Shaping a minibinder for a charged helical surface of fumarate hydratase

The site considered here, on fumarate hydratase from Enterobacterales, mixes acidic and basic side chains with patches of hydrocarbon. A binder must cover the nonpolar surface while compensating the polar groups that it strips of water. The candidate is an 85-residue minibinder, and each variant is built on the current lead and compared with it. All structures and binding effects are computed rather than measured.

Target sequence: MDTDDQRREQVDQEVGCAVRRLIEENKAIDRDHLVAMLQLIQRDEAGTPREAALAAAAQLVALGK

Starting binder sequence: SSSSYYILDGKKYKSPREIFEAKKKEAEKRGGVLSDNALLGRAVSALFQGDIELFKELAEFIKENYPDLRDIVKKAKEKVEEQLQ

Modelled complex:
């Protein structure tokens, strides 16, 4: 059963995962790189349970200041 | 500190620490542990959403409890500060 708390935790996990990936690749941690990384992982995870959380994470980061 | 509260997902919390403790307990009930990625992701999201108060509280929590994550959060903060200048 998905709740808003469970969905937000999954979204937060994907943002954190993408940040770690940026660091591993020696890339700057900024909005554009983070959105691009989340979208890249989303494409790699097409058809998996992670896909929806990755899409939401990219949207969350893109829509902030 | 103050007696103010935070509203996240329709719930009231006294501090970002309470938010993360509640999520940690929920994950433990499912046989898991609150991942470092979820904590890191919430802090970075707060930063890019412009919720600087939430970010500062989360950064302090990370500094006290997750020293390996501290440098990552500091690096993200420095990047945002560069963009503001």
């Amino acid at each position: 059963m998905d709740t808003d708390d469970q969905r937000r935790e999954q979204v937060d996990q994907e943002v954190g995962c993408a940040v770690r990936r940026l660091i591993e690749e020696n890339k700057a941690i900024d909005r554009d790189h983070l959105v691009a990384m989340l979208q890249l992982i989303q494409r790699d995870e097409a058809g998996t349970p992670r896909e929806a959380a990755l899409a939401a994470a990219a949207q969350l980061v893109a829509l902030g200041k | 500190s103050s007696s103010s509260y935070y509203i996240l997902d329709g719930k009231k919390y006294k501090s970002p620490r309470e938010i993360f403790e509640a999520k940690k307990k929920e994950a433990e009930k499912r046989g898991g542990v609150l991942s470092d990625n979820a904590l890191l992701g919430r802090a970075v999201s707060a930063l890019f959403q412009g919720d600087i108060e939430l970010f500062k509280e989360l950064a302090e929590f990370i500094k006290e409890n997750y020293p390996d994550l501290r440098d990552i959060v500091k690096k993200a903060k420095e990047k945002v500060e560069e963009q503001l200048q």

Mutations are always in the binder, and target residues are identified as such. For Asn37→Asp, the prediction is probably no real difference in affinity. Both side chains lie against target Gln13 and Gly16 from helix 2, while a hydrogen bond to target Arg20 becomes a salt bridge. The cost of desolvating the new charge may offset its attraction. The starting design remains the current lead.

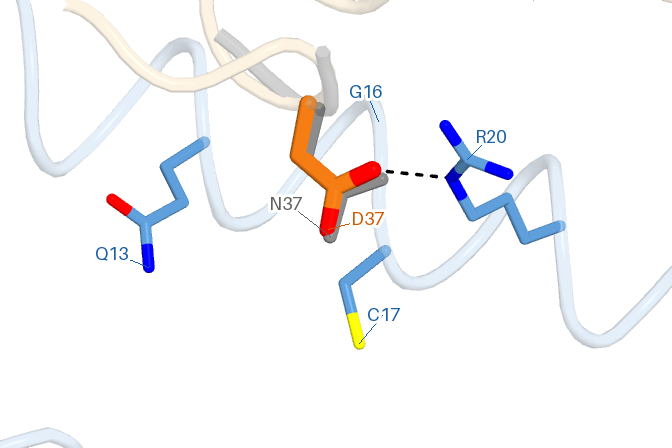
Asn37→Asp, with the old side chain in gray, the new one in orange, and target Gln13, Gly16 and Arg20 in blue. Here and below, any dashes link polar atoms that lie close in one sampled model; the text counts only contacts that most of the models share.

Given Lys75→Tyr in helix 4, predicted binding stays level. The lysine has no steady partner, whereas the ring rests on target Ile23 and Ile29. Binder Val44 loses contact with target Val15, however, so one nonpolar contact may simply replace another. The mutation is not retained.

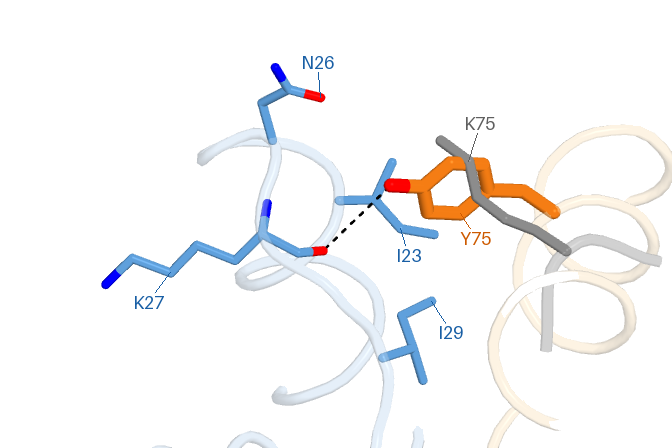
Lys75→Tyr beside target Ile23 and Ile29.

The Asp9→Asn variant's modelled grip on the target is tighter than before. This loop aspartate sits near target Asp5, while the neutral amide only grazes target Asp2. Relief of charge repulsion is the likely benefit, even though binder Val44 again leaves target Val15. This variant becomes the current lead.

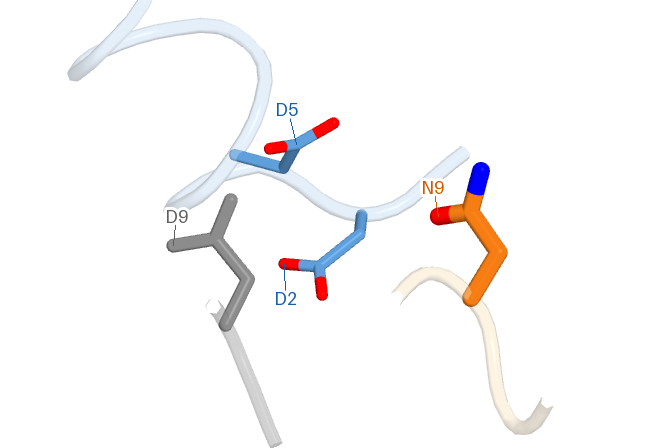
Asp9→Asn near target Asp2 and Asp5, with the old binder laid onto the new pose.

Combining Ala38→Phe, Leu40→Ile and Lys75→His probably makes no real difference to computed affinity. In helix 2, position 38 exchanges target Gln13 for Glu9 and Asp12, and position 40 adds target Arg20 to Gly16 and Val19. Position 75 reaches target Ile29 as well as Ile23, but binder Arg42 no longer lies against target Arg8. Broader contact brings no evident advantage, and the lead is unchanged.

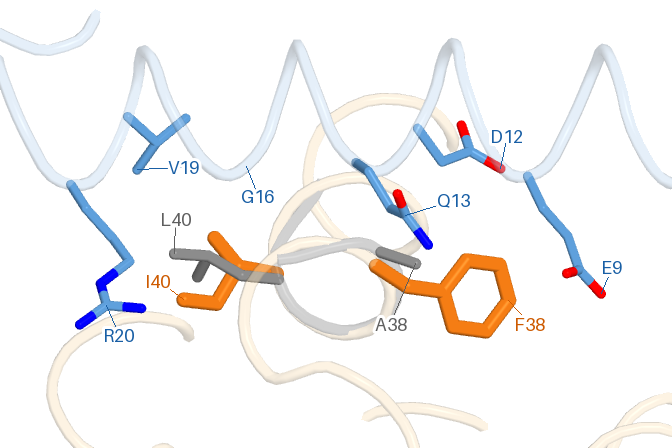
Leu40→Ile and Ala38→Phe with target Glu9, Asp12, Val19 and Arg20.

With Leu8→Tyr and Gln83→Asn, predicted binding rises. Position 8, in strand 1, only brushes target Asp5 with either side chain. In helix 4, the shorter amide keeps its contact with target Asp30 and adds a hydrogen bond to it. Binder Gln49 also gains a hydrogen bond to the backbone of target Lys65, although binder Lys23 loses its salt bridge to target Asp5. This comparison cannot separate the mutations, and both are carried forward.

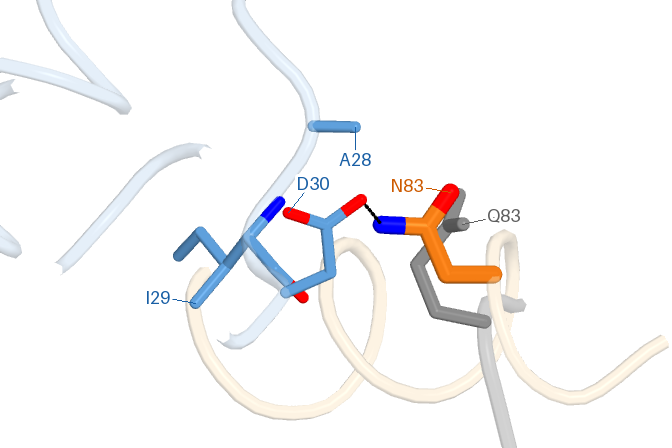
Gln83→Asn beside target Ala28, Ile29 and Asp30.

The variant bearing Glu26→Ser, Asn37→Asp, Ala46→Phe and Val80→Tyr is expected to hold the target more tightly. Positions 26 and 46 have no steady target contact before or after. Asp37 again pairs with target Arg20, and Tyr80 only skims target Ile29, against which the valine was seated. Elsewhere, binder Arg30 gains a salt bridge to target Glu9, and binder Phe48 settles against target Arg31 and Val61 while losing a backbone hydrogen bond to the former. Since Asp37 alone was neutral, the benefit may be indirect. All four mutations are kept.

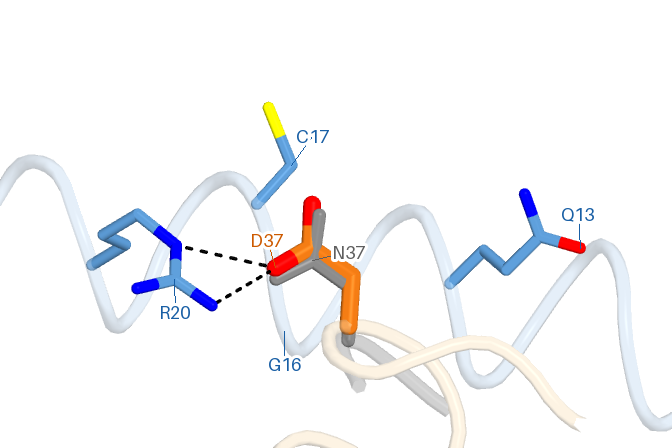
Asn37→Asp with target Gln13, Gly16, Cys17 and Arg20.

For Arg30→Phe, Leu40→Tyr, Arg42→Ile and Tyr80→Phe, the prediction is a large loss in affinity. The complex cannot be modelled reliably, so the new contacts are unknown. The mutations remove salt bridges to target Glu9 and Asp12 and put a bulky ring where leucine met target Gly16 and Val19. Either change could be harmful, but neither is isolated. The current lead stands.

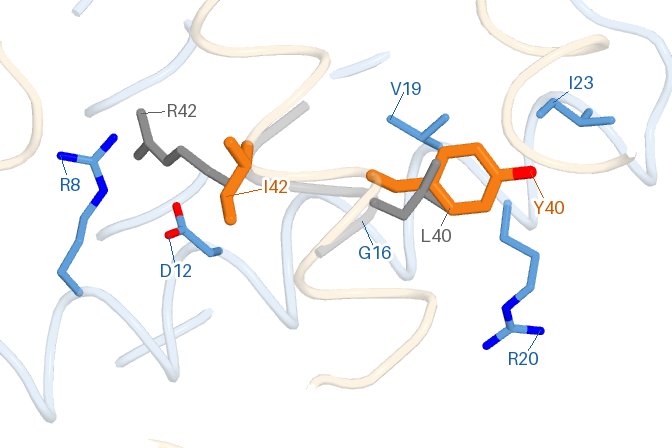
Leu40→Tyr and Arg42→Ile with target Asp12, Gly16 and Val19.

Given Arg30→Asn, Gln49→Tyr and Lys79→Trp, computed binding drops sharply. Position 30, in helix 1, gives up its salt bridge to target Glu9, and position 49 shifts its hydrogen bond from the backbone of target Lys65 to that of Gly64. Trp79 covers target Ile29 and Asp30 but lacks the lysine's hydrogen bonds to target Asn26 and the Ile29 backbone. The lost polar pairings plausibly outweigh the added packing, and the variant is set aside.

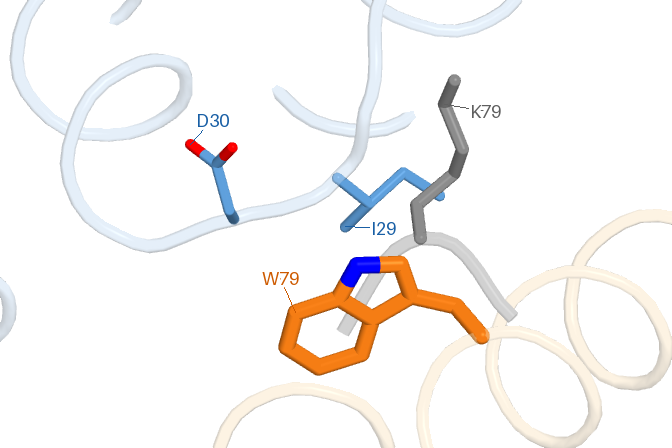
Lys79→Trp near target Ile29 and Asp30, with the old binder superposed on the new pose.

With Asp37→Ser, Tyr80→Gln and Asn83→Thr, the modelled grip is far looser. The salt bridge from position 37 to target Arg20 becomes a hydrogen bond, while position 80 still grazes target Ile29 and position 83 still meets target Asp30. These modest changes do not explain so large an effect. None of the mutations is retained.

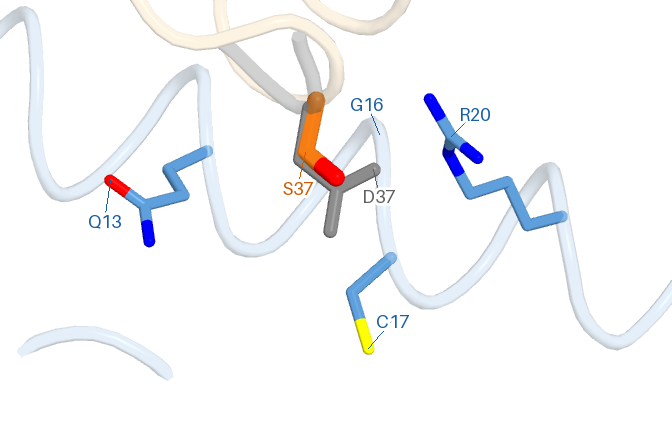
Asp37→Ser beside target Gln13, Gly16 and Arg20.

Ser45→Ile, in helix 2, probably leaves predicted affinity unchanged. Serine scarcely reaches target Val15, whereas isoleucine rests on both target Val15 and Leu60. Binder Gln49 meanwhile loses its packing against target Lys65, which may cancel the gain. Serine stays in the current lead.

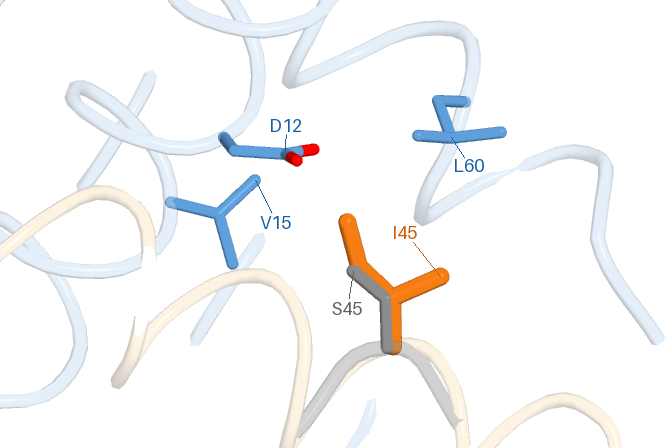
Ser45→Ile with target Asp12, Val15 and Leu60.

Given Arg42→Ile, Glu57→Lys and Tyr80→Ile, binding is predicted to rise. Ile42 stays against target Asp12 without the arginine's salt bridge, while binder Tyr8 now hydrogen-bonds to that aspartate and leans on target Arg8. Ile80 restores close contact with target Ile29, and binder Lys23 pairs again with target Asp5. Position 57, in helix 3, has no steady target contact in either form. A neutral residue at position 42 may suit the nearby target Arg8, although the credit belongs to the set, which is carried forward.

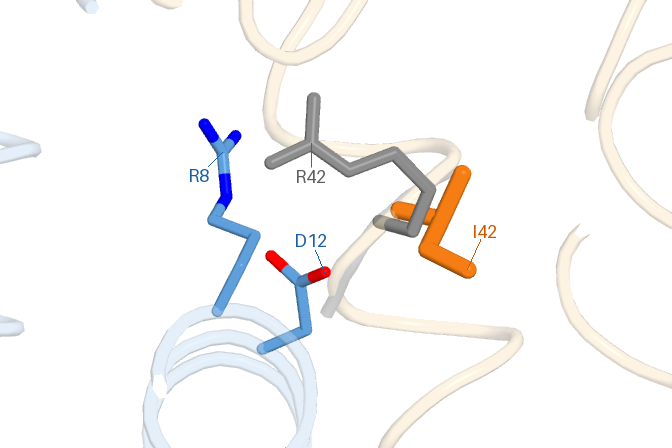
Arg42→Ile beside target Arg8 and Asp12.

The Gly41→Asn variant's computed hold is far looser than before. The glycine, in helix 2, lightly touches target Asp12, Val15 and Gly16, and no dependable arrangement emerges for its replacement. The helices probably approach too closely here to admit an asparagine. Glycine is kept.

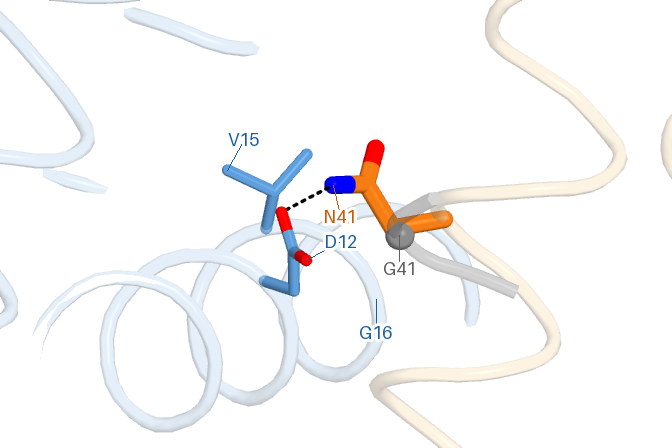
Gly41→Asn with target Asp12, Val15 and Gly16.

For the reversion Asn83→Gln, the prediction is a probable loss in affinity. Asparagine lies against target Ala28 and Asp30 and hydrogen-bonds to the latter, whereas glutamine meets only target Ile29. One extra methylene appears to carry the amide out of register, which supports a role for Asn83 in the earlier paired gain. The lead keeps asparagine.

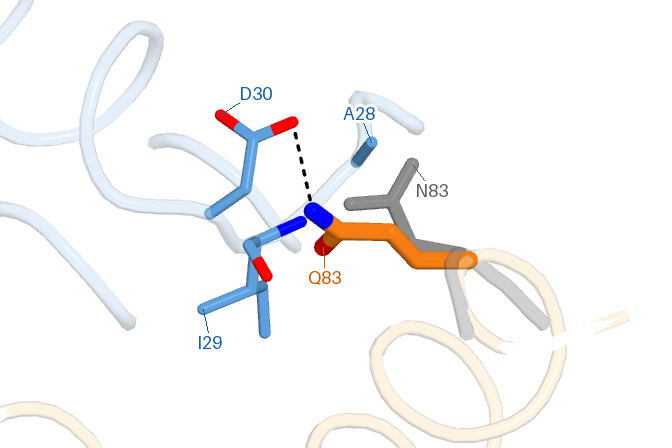
Asn83→Gln beside target Ala28, Ile29 and Asp30.

With Lys23→Asn in helix 1, modelled binding rises. The salt bridge to target Asp5 disappears, as do hydrogen bonds from binder Asn9 to target Arg8 and from binder Ser26 to target Asp5. Binder Lys79 regains its backbone hydrogen bond with target Ile29. The local contacts do not explain the improvement, though a small shift of the whole binder might. This variant becomes the current lead.

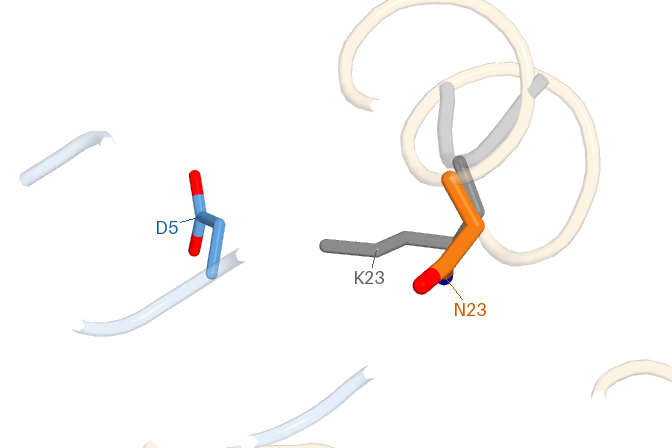
Lys23→Asn near target Asp5.

When Ser45→Ile is made in this background, the predicted grip is looser. Serine only brushes target Arg8, while isoleucine presses on target Asp12, Val15 and Leu60. Binder Val44 loses target Val15, and binder Phe48 moves from target Leu60 and Gly64 toward Ile29, Asp30 and Arg31. In both backgrounds, the branched side chain seems to gain contact at its neighbours' expense. Serine is again retained.

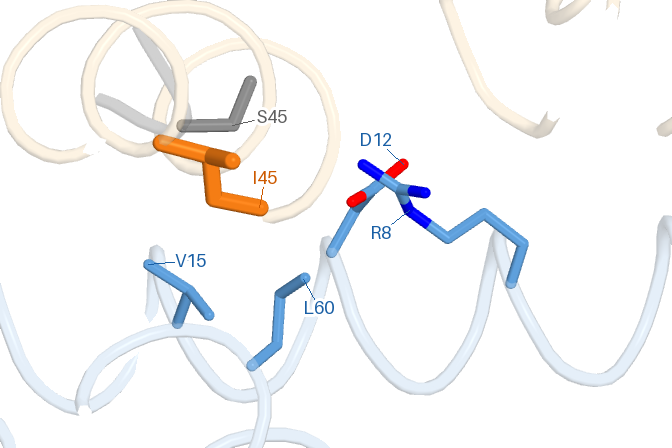
Ser45→Ile with target Arg8, Asp12, Val15 and Leu60.

Val44→Ile with Leu47→Met, both in helix 2, probably brings a gain in computed affinity. Ile44 keeps the valine's contacts with target Val15 and Val19, and Met47 lies against target Asp30 where leucine only grazed target Ile29. Binder Phe48 gains target Val15, while binder Ser45 and Gln49 hydrogen-bond to target Arg8 and the Lys65 backbone, respectively. The pair may fill the interface more snugly, and both are kept.

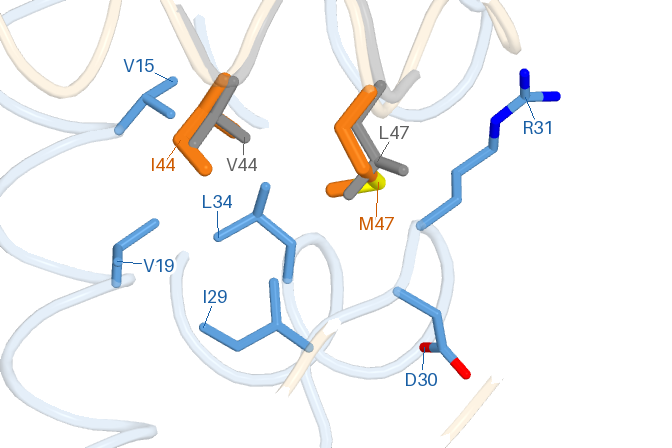
Val44→Ile and Leu47→Met with target Val15, Val19, Ile29 and Asp30.

This variant is the best overall, with a confidently modelled interface and predicted binding far better than that of the starting design.

Final binder sequence: SSSSYYIYNGKKYKSPREIFEANKKSAEKRGGVLSDDALLGIAISFMFQGDIELFKKLAEFIKENYPDLRDIVKKAKEKIEENLQ

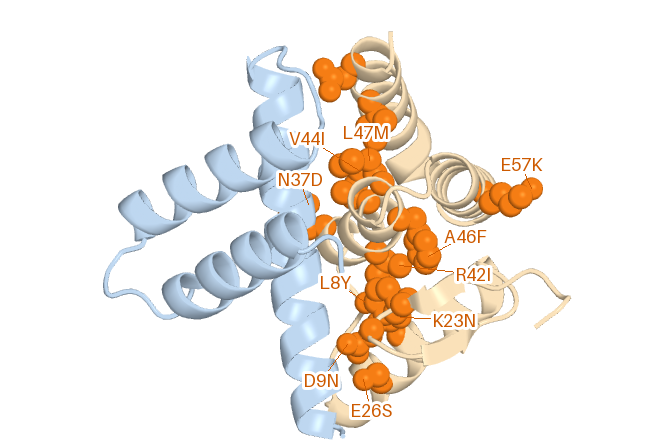
The whole final complex, with the target in pale blue, the binder in pale orange, and side chains that differ from the start as orange spheres.

The predictions favor an interface carried by a largely nonpolar helix 2. Aliphatic side chains at binder positions 40 and 44 cover the region around target Val15 and Val19, Gly41 permits close approach, and Phe48 lies among target Leu34, Leu60 and Val61. From helix 4, Ile72 and Ile80 cover target Ile23 and Ile29. Around this core, the favored designs pair binder Arg30 with target Glu9 and binder Asp37 with target Arg20. They also place hydrogen bonds from binder Tyr8, Gln49, Lys79 and Asn83 to target Asp12, Lys65, Asn26 and Asp30, respectively.

Single mutations give the clearest guidance, favoring asparagine at positions 9, 23 and 83, glycine at 41 and serine at 45. The predictions argue against an acidic side chain at position 9, near target Asp5, against added bulk at 41 or 45 and, less specifically, against replacing several polar partners with aromatic rings at once. An additional contact or salt bridge does not by itself improve predicted binding.